# Fitting a minibinder to a gibberellin regulated protein

This site on a gibberellin regulated protein from flowering plants (Mesangiospermae) mixes aromatic rings and prolines with lysines and asparagines. A binder has to cover the greasy parts without stranding the polar groups beside them away from water. Ours is a helical minibinder of 89 residues.

The target, possibly one domain of the full protein: MLSEKAKELENPSGPIHKEGGEGSLTIGQCPAACNVRCSATSHKKPCLFYCNYCCNKCLCVPSGTYGHKEECPCYNNWKTQEGGPKCP

The starting binder: NEEKLKEMRKFAREFAENNVEFFEEELPEEIEKAKSEEELEEIFASYLAEVAKEWVGKSDEEEARMHKLMAKFLAELMLARKAARRAAQ

Structure prediction before any mutation:
């Protein structure tokens, strides 16, 4: 009984050793990463611009087309003057 | 201070270099019609203002300054690229 829950709690499926994440991209890789990030939005122009703007500073783009910004703290923490997220 | 400004210029120049193809795809007719670096700079400044308005609403002072530098370096780079394309024809 105890062993299955203990194994589940000890499962190391979460870290951080992954190839992606903060600082994982070169600046030259940002356009391709942002094309993927912005592939689902109807606001493609601003999405691509701000994604590349943020990527050129942070060298990281969150996976998928939305969310997952915890993968890229620099990207996630960049806010507009009004406090909303700057980076898509 | 002078070091901060130097860093902003470096960032804006590298951004222009790494994203120039995006702007060529977004603004092909405007870039082709432009006759001067000043016209190109106005084209890019207008584009950046449009995307900023849609996304952030109002740029803070640092972003506004960065966008001006980006427009300047994009214009310089694009003028050179236009000339290079004509020389290759």
């Amino acid at each position: 009984m105890l062993s299955e829950k203990a194994k589940e709690l000890e499962n190391p499926s979460g870290p951080i050793h992954k190839e992606g994440g903060e600082g994982s991209l070169t600046i030259g890789q940002c356009p391709a990463a942002c094309n993927v990030r912005c592939s689902a939005t109807s606001h493609k122009k601003p999405c691509l611009f701000y994604c590349n703007y943020c990527c050129n500073k942070c060298l990281c783009v969150p996976s998928g087309t939305y969310g997952h910004k915890e993968e890229c703290p620099c990207y996630n923490n960049w806010k507009t003057q009004e406090g909303g997220p700057k980076c898509p | 201070n002078e070091e901060k400004l130097k860093e902003m210029r470096k960032f804006a120049r590298e951004f222009a270099e790494n994203n120039v193809e995006f702007f060529e795809e977004e603004l092909p007719e405007e870039i082709e019609k432009a006759k001067s670096e000043e016209e190109l700079e106005e084209i890019f400044a207008s584009y950046l203002a449009e995307v900023a308005k849609e996304w952030v609403g109002k740029s803070d002072e640092e972003e506004a300054r960065m966008h001006k530098l980006m427009a300047k370096f994009l214009a310089e780079l694009m003028l050179a690229r236009k000339a290079a394309r004509r020389a290759a024809q």

All structures and shifts in binding here are computed, and none has been checked by experiment. Each variant is made from the parent sequence, the best design so far, and its mutations carry forward only if it ranks better. Residues belong to the binder unless marked as the target's.

## The aromatic patch and its rim

Q: What does V51L do on helix 3?

A: It ranks about level with the parent sequence, so it is set aside. Leucine covers the same target residues as valine, K45, P46 and F49, and a new salt bridge from E26 to target K45 brings no clear advantage.

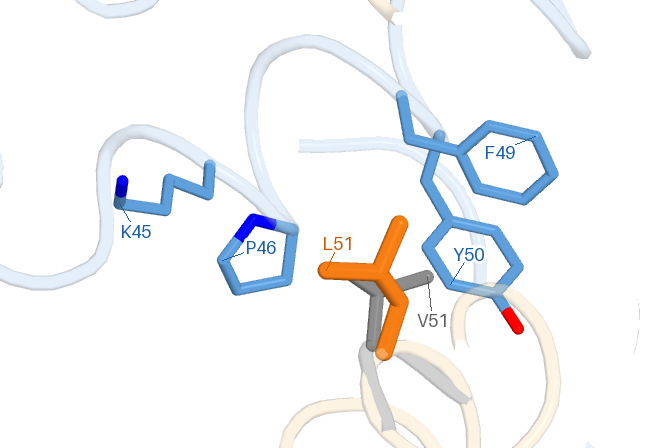
V51L, with the old side chain in gray, the new in orange, and target K45, P46, F49 and Y50 in blue. Here and below, any dashes link polar atoms that lie close in one sampled model; some don't hold up in repeat predictions, and the text doesn't count them.

Q: How does M70Q fare on helix 4?

A: The variant is far less likely to bind, by the model. Methionine lies against target F49 and Y53, whereas with glutamine the binder cannot be placed reliably. Burying a polar amide against those rings is probably costly.

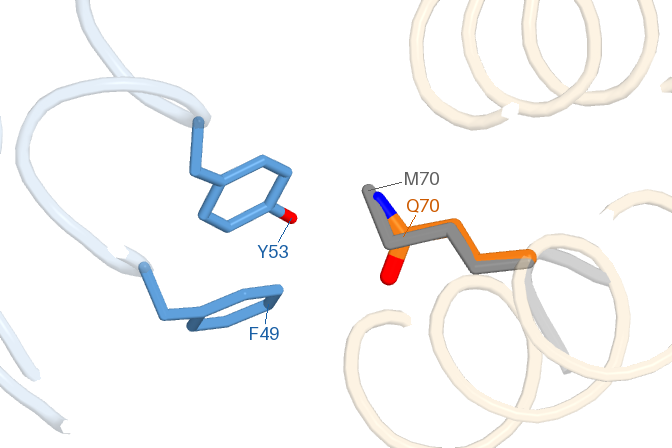
M70Q, overlaid on the parent's pose, with target F49 and Y53.

Q: What about N18L on helix 1?

A: It ranks worse. Leucine touches target I27 as asparagine does, gaining no new partner, while F15 loses contact with target N56. These small differences leave the cause unclear.

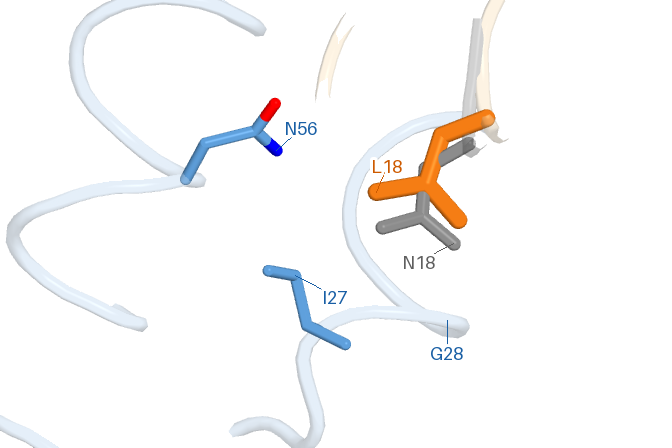
N18L with target I27, G28 and N56.

Q: What happens with N19V+A52F?

A: The pair is predicted to impair binding sharply. V19 meets target F49 and N52, and F52 meets target Y50, where the old side chains only graze the surface. However, E54 loses target H43 and P46, and V51 loses target K45. The new packing may come at the expense of helix 3's fit.

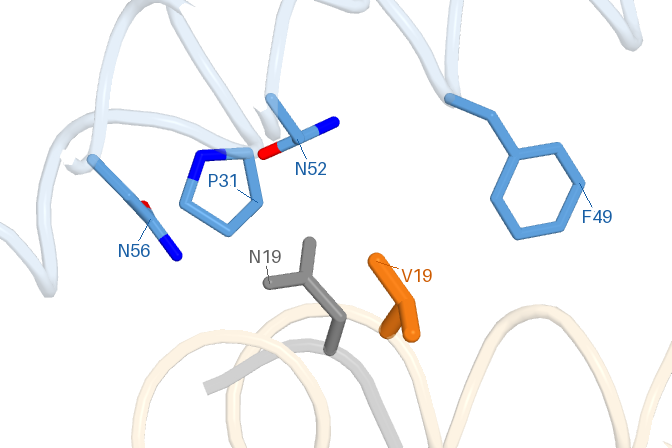
N19V with target P31, F49, N52 and N56.

Q: Where does F15Y+L48R land?

A: It is far inferior by the score, and no dependable complex emerges. Both original side chains rest on target F49. Either an added hydroxyl or a charge could be unwelcome there, and this variant cannot separate them.

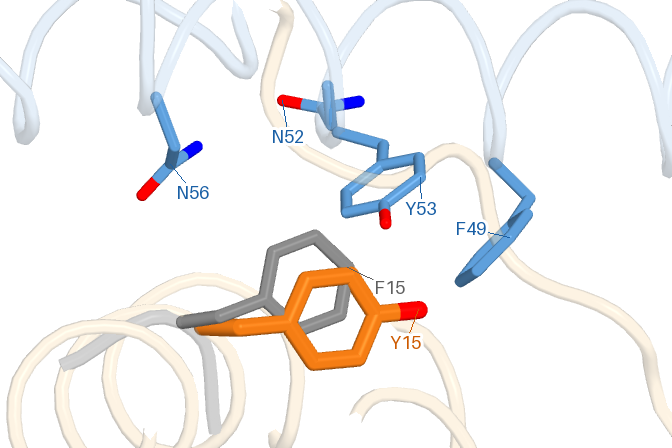
F15Y, overlaid on the parent's pose, with target F49, N52, Y53 and N56.

Q: How does M70L compare with the parent sequence?

A: Predicted binding is essentially unchanged, and methionine stays. Leucine keeps target F49 but no longer reaches target Y53. Set beside the glutamine result, this suggests that hydrophobicity matters more here than exact shape.

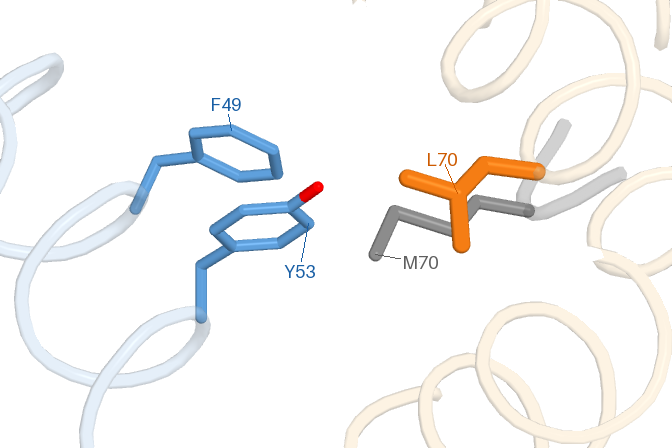
M70L with target F49 and Y53.

Q: What comes of E54L+E63R?

A: It ranks far worse, with no trustworthy placement on the target. In the parent sequence, E54 hydrogen bonds to target H43, while E63 hydrogen bonds to target Y50 and pairs with target K86. Leucine cannot make the first bond and arginine could repel the lysine, so either may contribute.

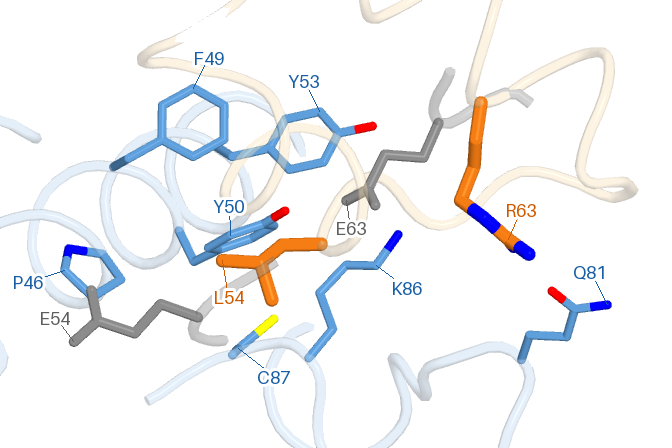
E54L+E63R, overlaid on the parent's pose, with target residues including P46, Y50 and K86.

Q: What is the effect of F15L?

A: Binding is less likely, by the model. Phenylalanine spans target F49, N52, Y53 and N56, but leucine retains only the last two, and M70 also loses target Y53. The broad ring seems to fill this space better.

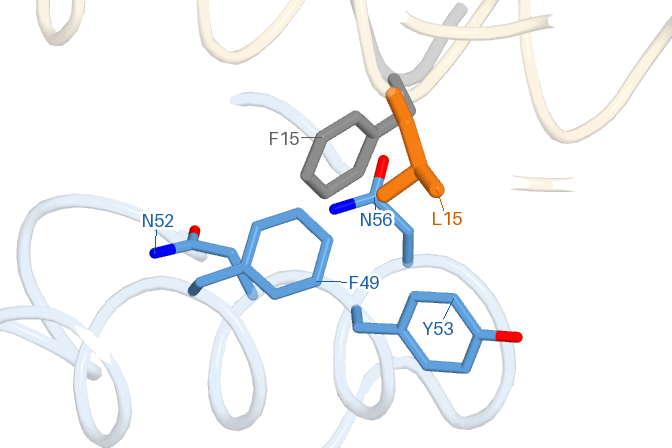
F15L with target F49, N52, Y53 and N56.

Q: And L48F, on helix 3?

A: This variant ranks better and becomes the parent sequence. Position 48 still sits against target F49, now ring against ring, which plausibly gives a fuller fit. The gain comes even though F15 lets go of target N56.

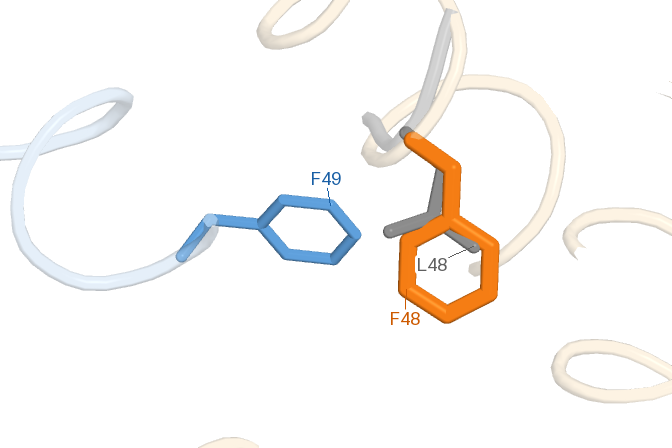
L48F with target F49.

## Around the target's tyrosines and lysines

Q: What does A52L do?

A: It is inferior by the score. Leucine, like alanine, only brushes target Y50, and V56 loses its contact with that ring. The extra bulk may disturb a neighbour while adding little itself.

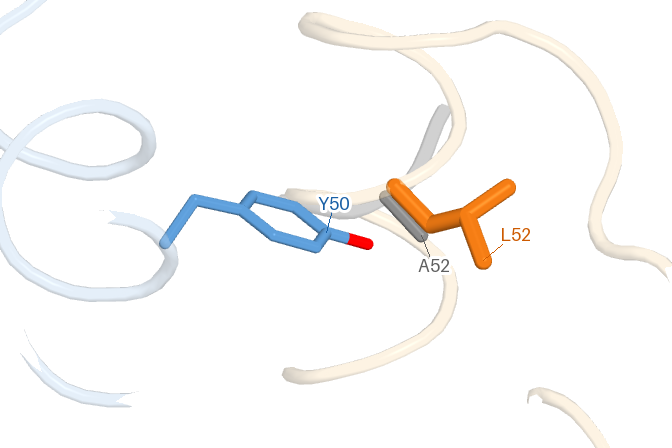
A52L with target Y50.

Q: How does E26W+D60T fare?

A: The model expects it to impair binding. Tryptophan spreads over target K44, K45 and L48, where glutamate hardly reaches the surface, and threonine preserves the loop's contact with target Q81. Meanwhile, E50 loses its salt bridge to target K45. Removing two acids near a lysine-rich surface may outweigh the added packing.

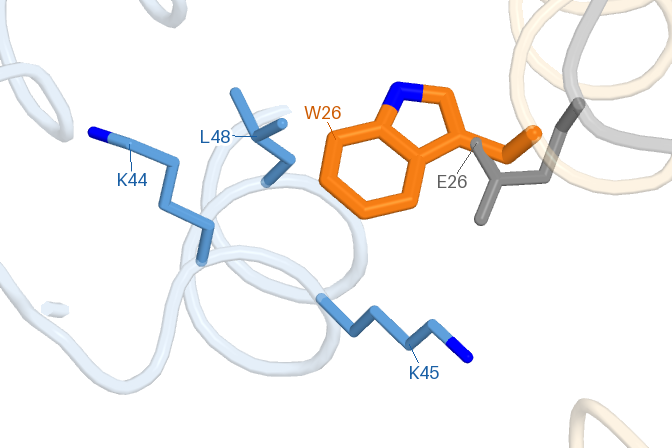
E26W with target K44, K45 and L48.

Q: What happens with F11I on helix 1?

A: It ranks far worse. Phenylalanine lies across target Y53, N56 and K57, while isoleucine makes no lasting contact. The shorter, branched side chain apparently cannot bridge the gap.

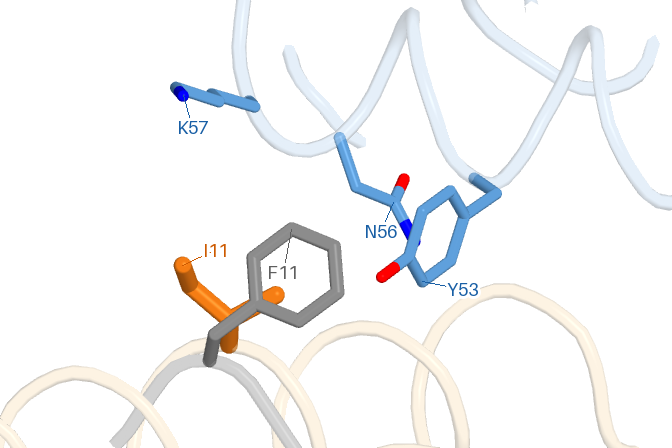
F11I with target Y53, N56 and K57.

Q: What about N18Y?

A: It is predicted to improve binding and joins the parent sequence. Asparagine at this stage touches target I27 and hydrogen bonds to its backbone. Tyrosine gives up that bond but covers both target I27 and G28. A flat ring may suit the backbone exposed at a glycine, which leucine does not engage.

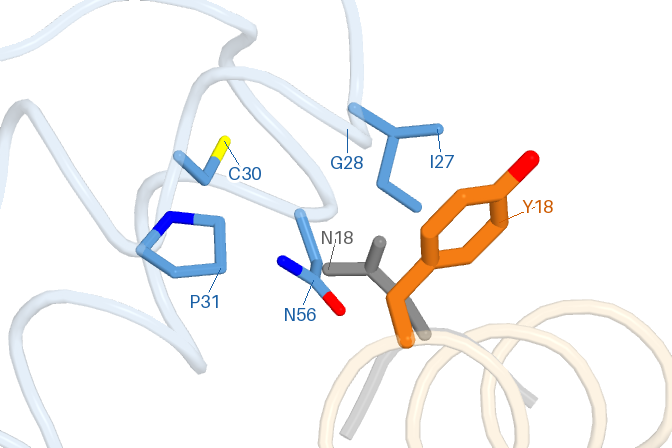
N18Y with target residues including I27, G28 and P31.

Q: Where does F11I+E54L land?

A: By the model, it is much less likely to bind. I11 merely skims target N56, losing the ring's broad contact, and L54 skims target P46 without the hydrogen bond to target H43. New contacts from E14 to target I27 and D60 to target K86 do not compensate. Since F11I alone already ranks far worse, the cost of E54L remains unknown.

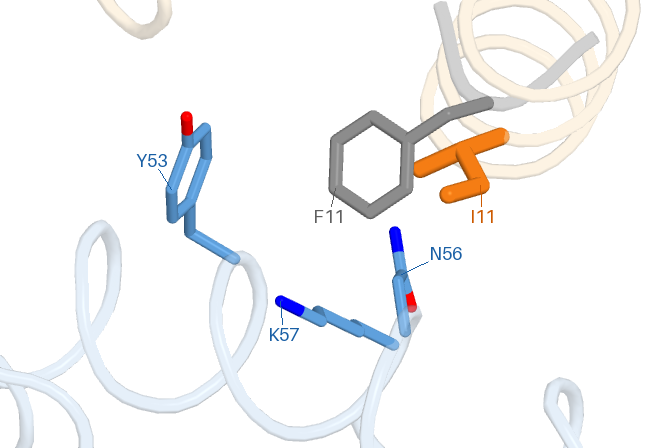
F11I with target Y53, N56 and K57.

## Contacts around target F49, Y50 and N56

Q: What comes of V56M+H67A?

A: The pair ranks worse. Methionine keeps valine's contact with target T80 but drops target Y50, and both position 67 and M70 lose target F49. K58 gains a salt bridge to target E82, which seems insufficient to offset thinner packing on the rings.

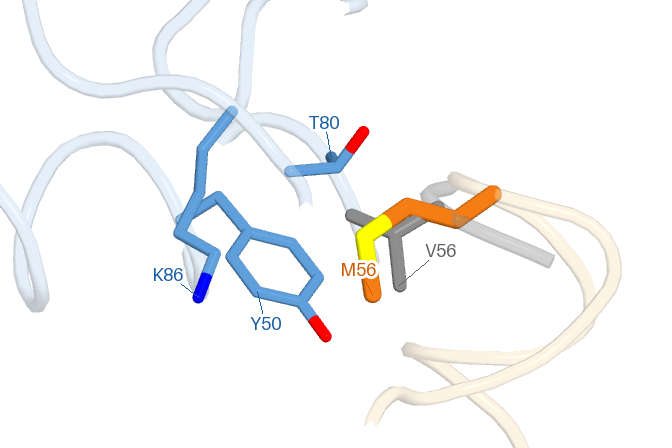
V56M with target Y50, T80 and K86.

Q: How does V51L+V56I compare?

A: It is superior by the score, and both mutations carry forward. L51 retains target K45, P46 and F49, I56 retains target Y50 and T80, and F23 regains target F49. Slightly larger side chains may fill the same spaces more snugly. V51L alone is neutral in the starting design, but V56I is never tested alone, so the credit stays with the pair.

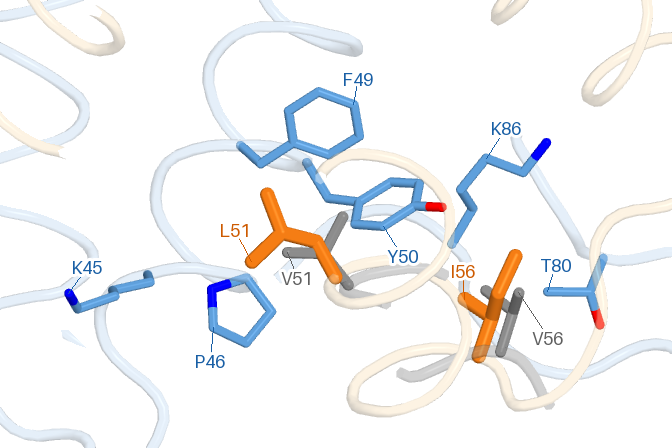
V51L+V56I, with the old binder overlaid on the new pose, beside target K45, P46, F49, Y50, T80 and K86.

Q: What does N19V do by itself?

A: It is predicted to impair binding severely. In this parent sequence, asparagine rests on target N52 and hydrogen bonds to target N56, and valine holds neither. Y18 shifts from target G28 to target N52, while F22 and F23 lose target L48 and F49, respectively. The amide may help keep helix 1 aligned.

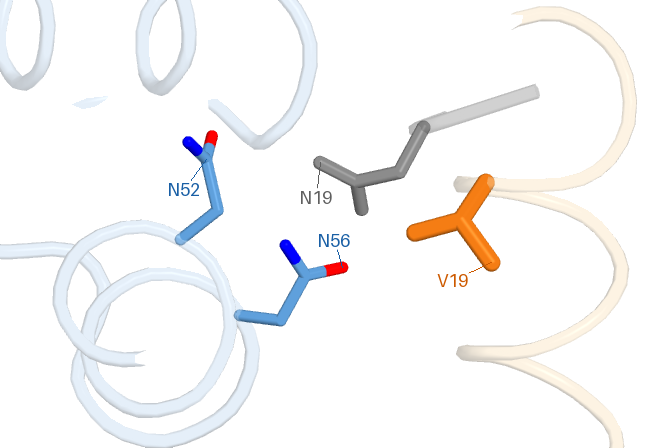
N19V with target N52 and N56.

Q: And H67A by itself?

A: This variant ranks far worse. Alanine loses histidine's contact with target F49, M70 leaves that ring too, and E63 loses its packing and hydrogen bond with target Y50. Histidine appears to support this whole stretch of helix 4.

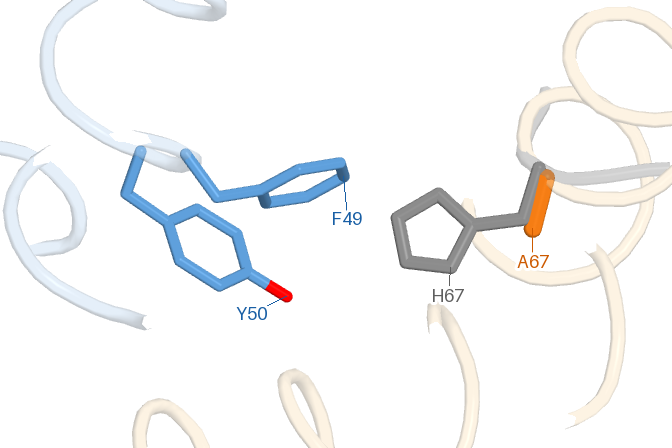
H67A with target F49 and Y50.

## The interface as a whole

The best design carries N18Y+L48F+V51L+V56I. It ranks far better than the start, and its interface is predicted with confidence.

Its sequence: NEEKLKEMRKFAREFAEYNVEFFEEELPEEIEKAKSEEELEEIFASYFAELAKEWIGKSDEEEARMHKLMAKFLAELMLARKAARRAAQ

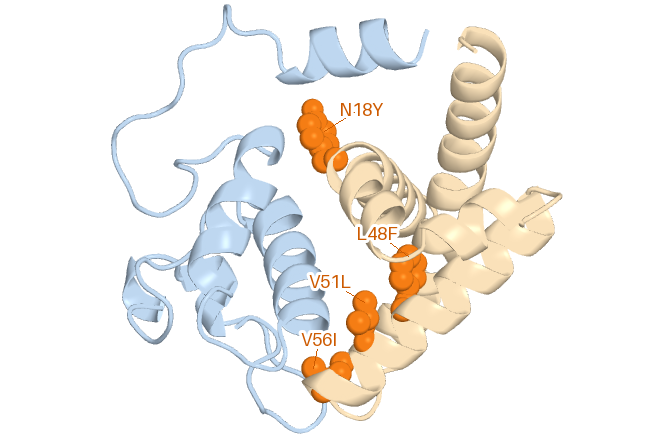
The final complex, with the target in pale blue, the binder in pale orange, and side chains that differ from the start as orange spheres.

The predictions favor close, largely hydrophobic packing around target F49, Y50 and Y53. That means phenylalanine at binder positions 11, 15 and 48, leucine at 51 together with isoleucine at 56, histidine at 67, and methionine or leucine at 70. Tyrosine at 18 extends the coverage over target I27 and G28. W55 reaches from target H43 to P88 in the model, though no variant tests it.

Among polar residues, the predictions favor asparagine at 19, facing target N56. They also support keeping E54 by target H43 and E63 by target Y50 and K86, although that evidence comes only from paired mutations. They weigh against trimming the rings at 11, 15 or 67, enlarging A52, putting a polar amide at 70, and, less certainly, stripping acids from around the target's lysines.